A tryptophan on a surface loop was the most distinctive residue of this site, on an alpha/beta hydrolase from Candidatus Andersenbacteria. Nearby, a helical stretch presented a leucine among several arginines and lysines. The binder was a 67-residue minibinder built from two helices. All structures and outcomes here came from computation, and none was checked by experiment.

Target sequence: MKLFIALDTNEYNLEKGVTPINLTWKHNGIKDWCSNAKFTRNDIVMGHSIGAAIALIVAEKNPPKELHLYSPSPIFTETVNLPGKNFLRLIGKKRRKEILPIPSVTCSVTVYVGELEHPAMKKTAEIIARKLHAKLVVISGKNHKNILEEIA

Starting binder sequence: SSEEEIKELAEQIRELQKEFDAVNEIFDELDEKGDGSPEMQRVAKKLRKIQEKIMDVDLALMKAKAQ

In silico complex, binder last:
Amino acid sequence: MKLFIALDTNEYNLEKGVTPINLTWKHNGIKDWCSNAKFTRNDIVMGHSIGAAIALIVAEKNPPKELHLYSPSPIFTETVNLPGKNFLRLIGKKRRKEILPIPSVTCSVTVYVGELEHPAMKKTAEIIARKLHAKLVVISGKNHKNILEEIA
Amino acid sequence: SSEEEIKELAEQIRELQKEFDAVNEIFDELDEKGDGSPEMQRVAKKLRKIQEKIMDVDLALMKAKAQ
Repeated sequence: MKLFIALDTNEYNLEKGVTPINLTWKHNGIKDWCSNAKFTRNDIVMGHSIGAAIALIVAEKNPPKELHLYSPSPIFTETVNLPGKNFLRLIGKKRRKEILPIPSVTCSVTVYVGELEHPAMKKTAEIIARKLHAKLVVISGKNHKNILEEIA
Repeated sequence: SSEEEIKELAEQIRELQKEFDAVNEIFDELDEKGDGSPEMQRVAKKLRKIQEKIMDVDLALMKAKAQ
């Protein structure tokens, strides 16, 4: 299946055949977000921002067929300080305690980031791609919000 | 001038940071007590939007400093 993981997936214009995995603040931690992000090795998994980071965490133990990470959020120990202290505060006290290193995965991974995104987001994508030995795609003319115009 | 623009952008960040801090205090209380109430979800979204504005102004500040 083609799956799309994000916070508030109803705010995205998804193409036909793409199944949303909606993350919400009803989930009480990163572990709960991960437990709601279920996929198998036959799935093509796409994630945006927080959803990209959660998809990557889940993919360590449950690798999909393909993993596509769009503007992944800096919620890993290697990246969490890049956007400053506010990001740790934004994700909440419980989730701050769950920050882990970038996991290793055995599936195909491509990392995408908009050319017009803040340097902290671009650096985050670079670090994740390098750690995973993944392809990094910088999408010309795109920012954090419109990077997904053609995916949906 | 570039120096005046830098001062204005820095002031905008300080004001946005004050707003972030105030909203974050509410968010922390709701996150501690709540189980994902509609209020917590609205406050979390507001906090994300304030942070997006801070990052936009910070990018502009970086460009102004590079001039």

The binder's first helix lay along the target's N86, R89 and L90, while its second ran from the target's tryptophan, W25, to H118 and P119. Each trial mutated the binder and was compared with the reference, the best design up to that point.

Trial 1 changed D to A at position 21, F to W at 27, A to T at 44 and R to L at 48. Predicted affinity fell sharply. The binder lost salt bridges to the target's R89 and D8, and the larger ring at 27 no longer rested against target W25 and G92. Binder T44 and L48 both met W25, but that apparently could not compensate.

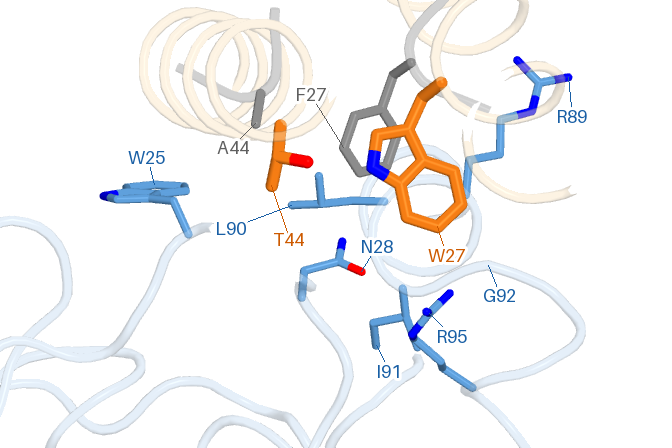
F to W at 27 and A to T at 44 near target W25, L90 and G92, with old side chains gray, new ones orange and target residues blue. These views use one predicted model apiece and draw its polar contacts as dashes; some don't hold up in repeat predictions, and the text doesn't count them.

Trial 2, V to A at position 57, left the score about level. Neither side chain in this second-helix position held a contact with the target, so trimming it probably cost the interface little.

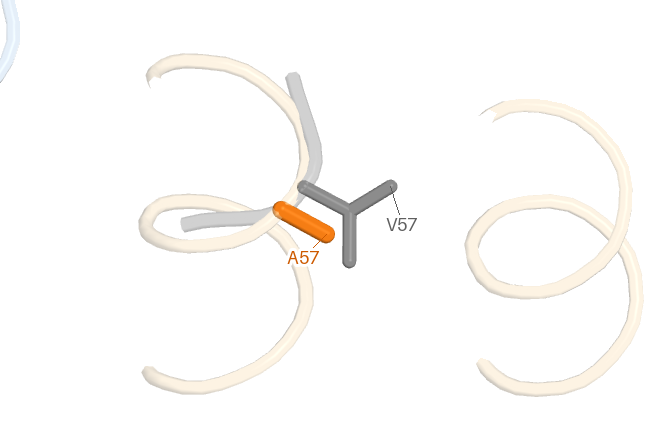
V to A at 57, with no target residue close enough to draw.

Trial 3 combined G to P at position 36, A to I at 44 and I to T at 54, and was far inferior by the score. Binder I44 still met target W25, but binder N24 lost its hydrogen bonds to target R89. A rigid proline may have strained the loop between the helices, though no mutation was isolated.

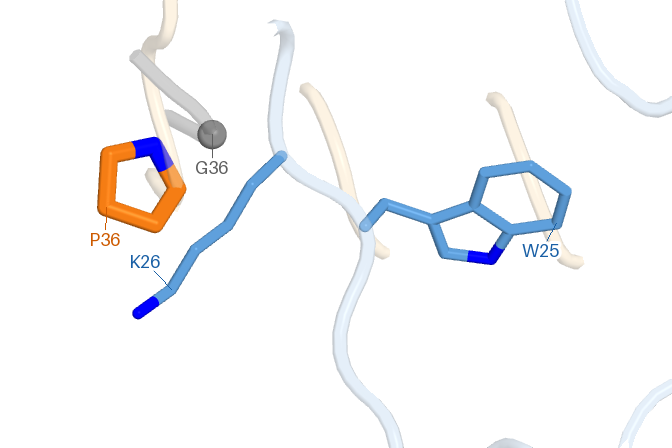
G to P at 36 beside target W25 and K26.

With Q to D at position 17 in trial 4, predicted affinity held steady. The shorter aspartate gave up the hydrogen bond to target N86, suggesting that this first-helix bond contributed little.

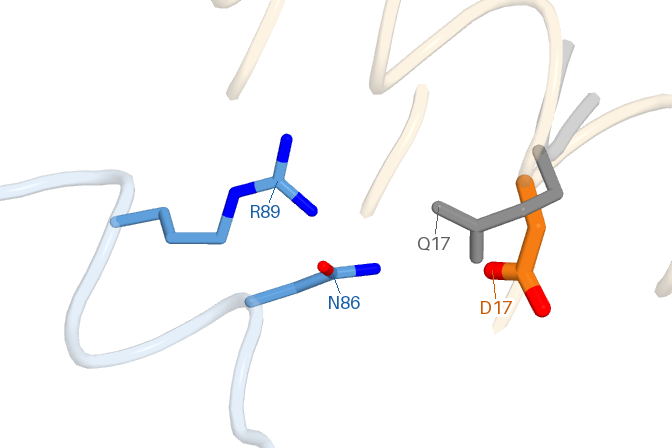
Q to D at 17 near target N86 and R89.

Trial 5 changed R to Q at position 48, and the score hardly moved. Glutamine lost the salt bridge to target D8 but still lay against target L90. The charge therefore seemed dispensable in this setting.

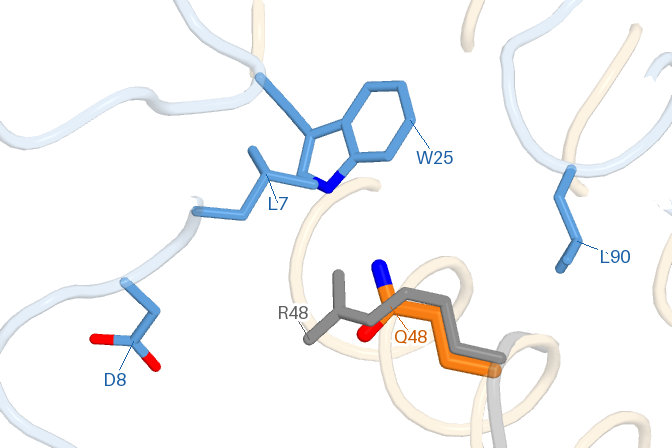
R to Q at 48 among target L7, D8, W25 and L90.

Trial 6, K to N at position 45, was also about even by the score. The salt bridge to target E11 gave way to a glancing contact. Exposed ion pairs compete with water and often add little, which may have applied here.

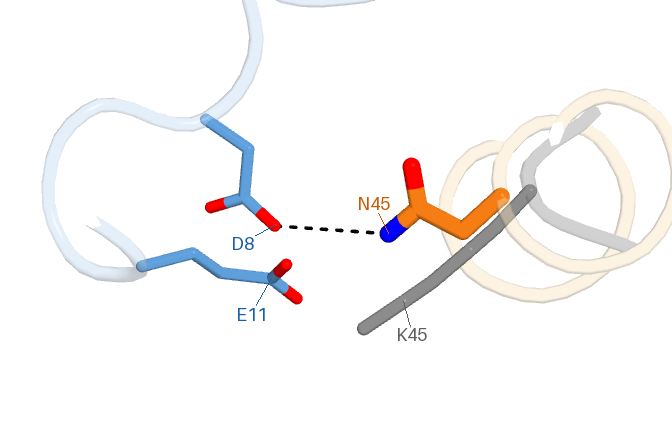
K to N at 45 near target D8 and E11.

Trial 7 changed I to V at position 13, R to K at 42 and E to Q at 52. Predicted affinity rose. Positions 13 and 42 were away from the target, while 52 traded a salt bridge with target K145 for packing against target H144. Binder E32 also gained a backbone hydrogen bond to target K94. Credit could not be divided, and all three mutations entered the new reference.

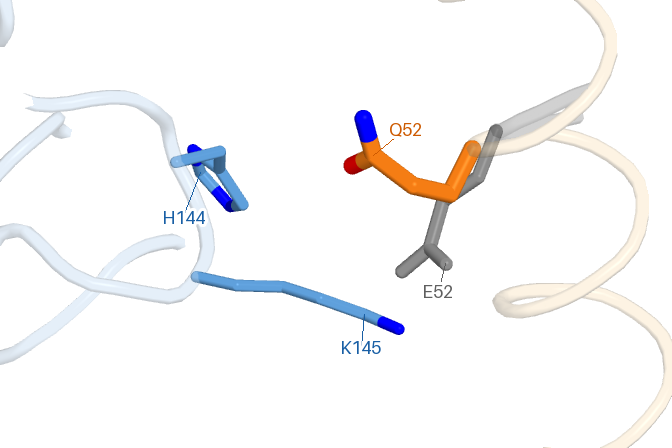
E to Q at 52 beside target H144 and K145.

In trial 8, F to I at position 27 made the design far inferior by the score. The phenylalanine had nestled against target W25, L90, I91 and G92, and isoleucine kept none of this. Hydrophobicity alone was evidently insufficient: the patch seemed to need the reach and flat face of a phenyl ring.

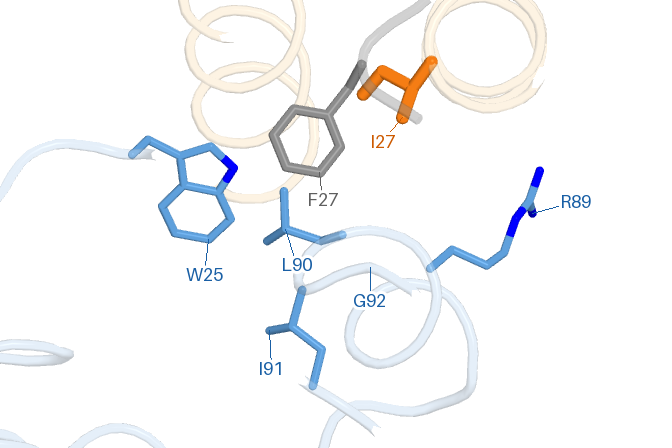
F to I at 27 facing target W25, L90, I91 and G92.

Trial 9, M to E at position 40, proved superior by the score and became the reference. Glutamate lay against target W25 as methionine had, so that contact did not explain the gain. Elsewhere, binder D31 moved its backbone hydrogen bond from target K94 to N28, and binder L59 met target H118. An acid may also have suited this generally basic surface.

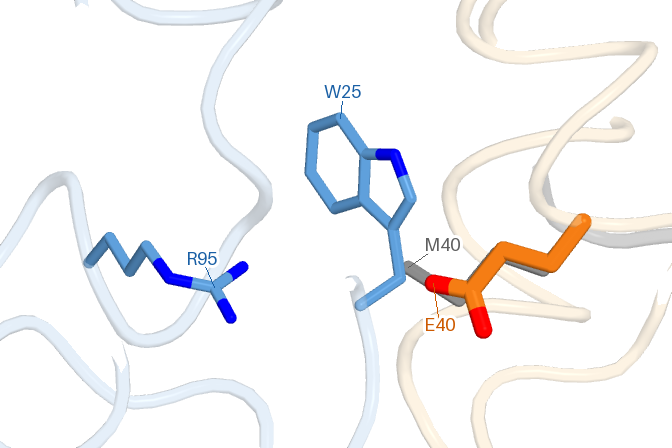
M to E at 40 near target W25 and R95.

Trial 10 changed F to Y at position 20, and predicted affinity dropped steeply. The added hydroxyl bonded to the backbone of target N86, but the ring left target L90, and binder D28 lost its contacts with target K93 and R96. A new hydrogen bond apparently did not repay the disturbed packing.

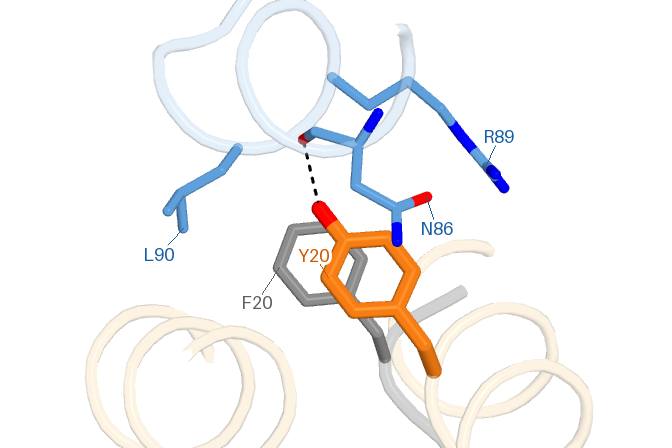
F to Y at 20 against target N86, R89 and L90.

Trial 11 brought F to W at position 20, F to Q at 27 and D to E at 31. The result was greatly inferior by the score. Binder W20 kept the old ring's partners, but Q27 left the patch around target W25, and E31 lost the salt bridge to target R95. The loss at 27 echoed trial 8, although the other mutations could have contributed.

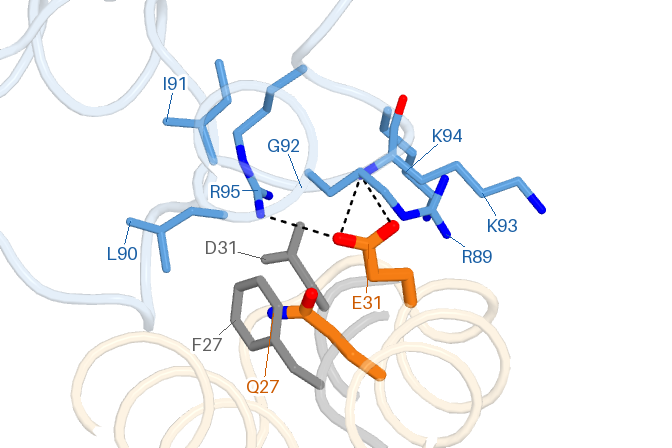
D to E at 31 and F to Q at 27 near target L90, G92, K93 and R95.

When trial 12 changed I to Y at position 54, predicted affinity fell. Isoleucine had only brushed target N86, and tyrosine found no partner. Farther away, binder G34 lost a backbone hydrogen bond with target H27, so the bulky ring may have acted indirectly, by altering how the helices sat.

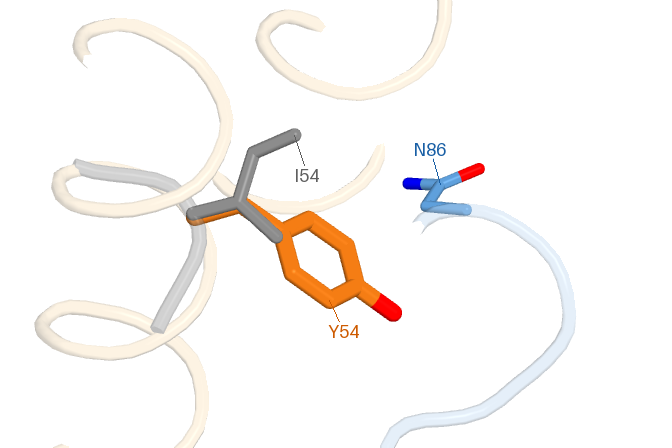
I to Y at 54 near target N86.

Trial 13, M to H at position 55, made no real difference to the score. Histidine covered target F87, H118 and M121 just as methionine had, suggesting that a more polar side chain of similar size could serve here.

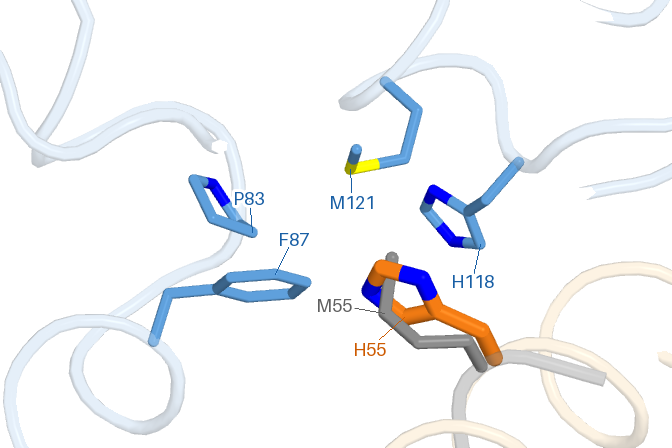
M to H at 55 among target F87, H118 and M121.

Trial 14 joined F to I at position 27, D to E at 28 and R to Q at 48, and came out inferior by the score. Binder I27 again lost the hydrophobic patch, and E28 lost target K93 and R96. Binder Q48 turned from target D8 and L90 to hydrogen-bond with W25. Given trials 5 and 8, position 27 was the likeliest cause.

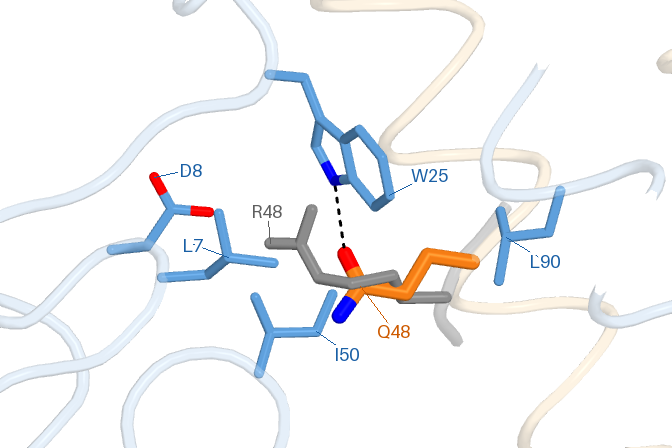
R to Q at 48 near target D8, W25 and L90.

Trial 15 changed Q to E at position 17, R to K at 48 and D to E at 58. Predicted affinity fell a long way. Both new glutamates formed salt bridges with target K85, yet binder K48 lost target L7 and D8 and only grazed L90. Binder E40 also left target W25. The lost packing may have outweighed the added ion pairs.

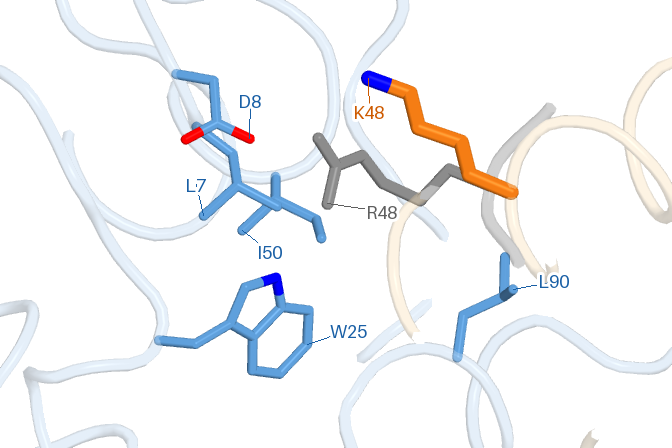
R to K at 48 near target L7, D8 and L90.

Trial 16, with D to N at position 31, E to D at 40 and Q to R at 41, was much inferior by the score. Neutral N31 gave up the salt bridge to target R95, the shorter D40 no longer reached target W25, and R41 lost a hydrogen bond to target D8. Any of these could have mattered.

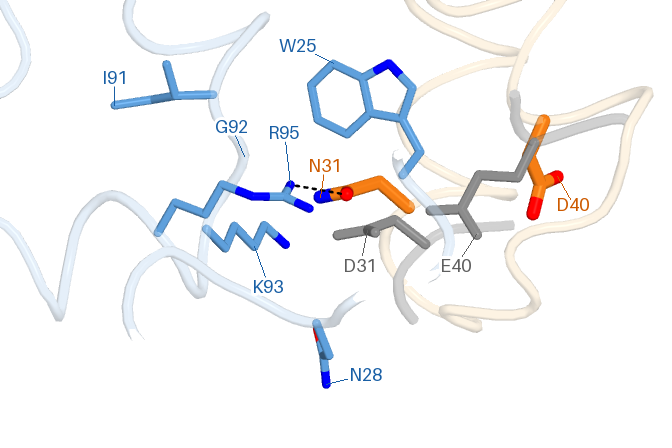
D to N at 31 and E to D at 40 near target W25, N28 and R95.

Trial 17 changed N to E at position 24, E to K at 29, P to V at 38 and Q to N at 51. Predicted affinity rose, and all four were carried into the reference. Binder E24 replaced a hydrogen bond to target R89 with salt bridges to R89 and R96, a plausible though unisolated source of the gain. Binder N51 kept the hydrogen bond to target N86, while positions 29 and 38 stayed clear of the target.

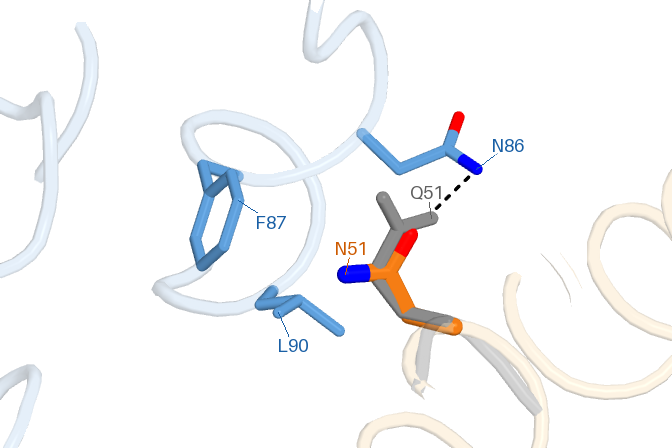
Q to N at 51 beside target N86, F87 and L90.

Trial 18 combined F to I at position 27, E to N at 40, L to R at 47 and R to G at 48. By the score it was far inferior. The binder shifted on the target, with I27 and N40 both losing target W25, and G48 lacking a side chain to cover target L90. Binder R47 bonded to the backbone of target R89, seemingly a poor exchange for so much packing.

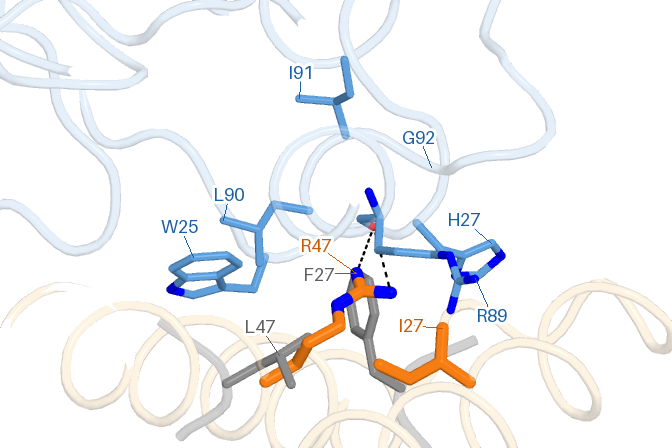
F to I at 27 and L to R at 47 near target W25, R89 and L90.

In trial 19, E to L at position 32 lowered predicted affinity markedly. Glutamate had only skimmed target N28, and leucine engaged nothing. Binder D31 and Q41 lost hydrogen bonds to target N28 and D8, respectively, but the contacts did not fully explain so large a fall.

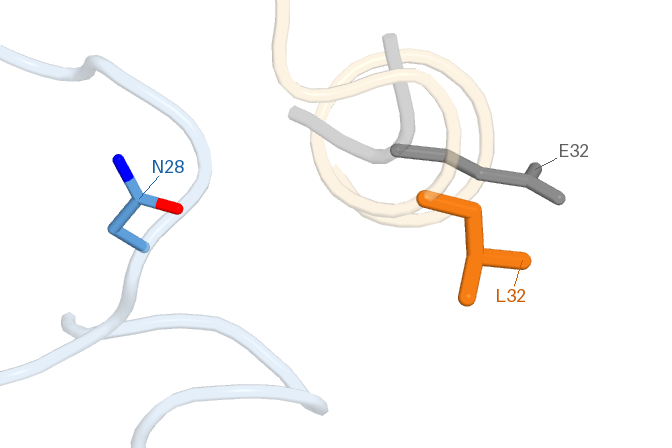
E to L at 32 near target N28.

The best design overall came from trial 17 and retained the mutations of trials 7 and 9. It was far superior to the start by the score, and its interface was predicted with confidence.

Final binder sequence: SSEEEIKELAEQVRELQKEFDAVEEIFDKLDEKGDGSVEEQKVAKKLRKINQKIMDVDLALMKAKAQ

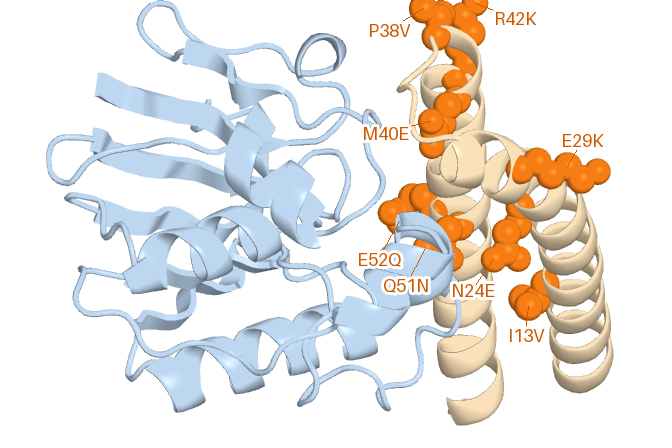
The final complex, with the target pale blue, the binder pale orange and side chains that differ from the start as orange spheres.

Taken together, the predictions favored phenylalanine at binder positions 20 and 27, the first against target N86, R89 and L90, the second against target W25, L90, I91 and G92. Every design that replaced either ring scored lower. Around them, the favored binder offered acids at 21, 24, 28 and 31 to the target's basic stretch from R89 to R96. Its second helix placed E40 and a small A44 against target W25, L47 and R48 against target L90, and M55, L59 and M62 along the target's F87, H118 and P119.

Single substitutions were tolerated at binder positions 17, 45, 48, 55 and 57, even where they removed a polar contact. The predictions disfavored tyrosine at 20 or 54, isoleucine at 27 and leucine at 32, and generally went against designs that gained polar contacts while giving up packing around the target's W25 and L90.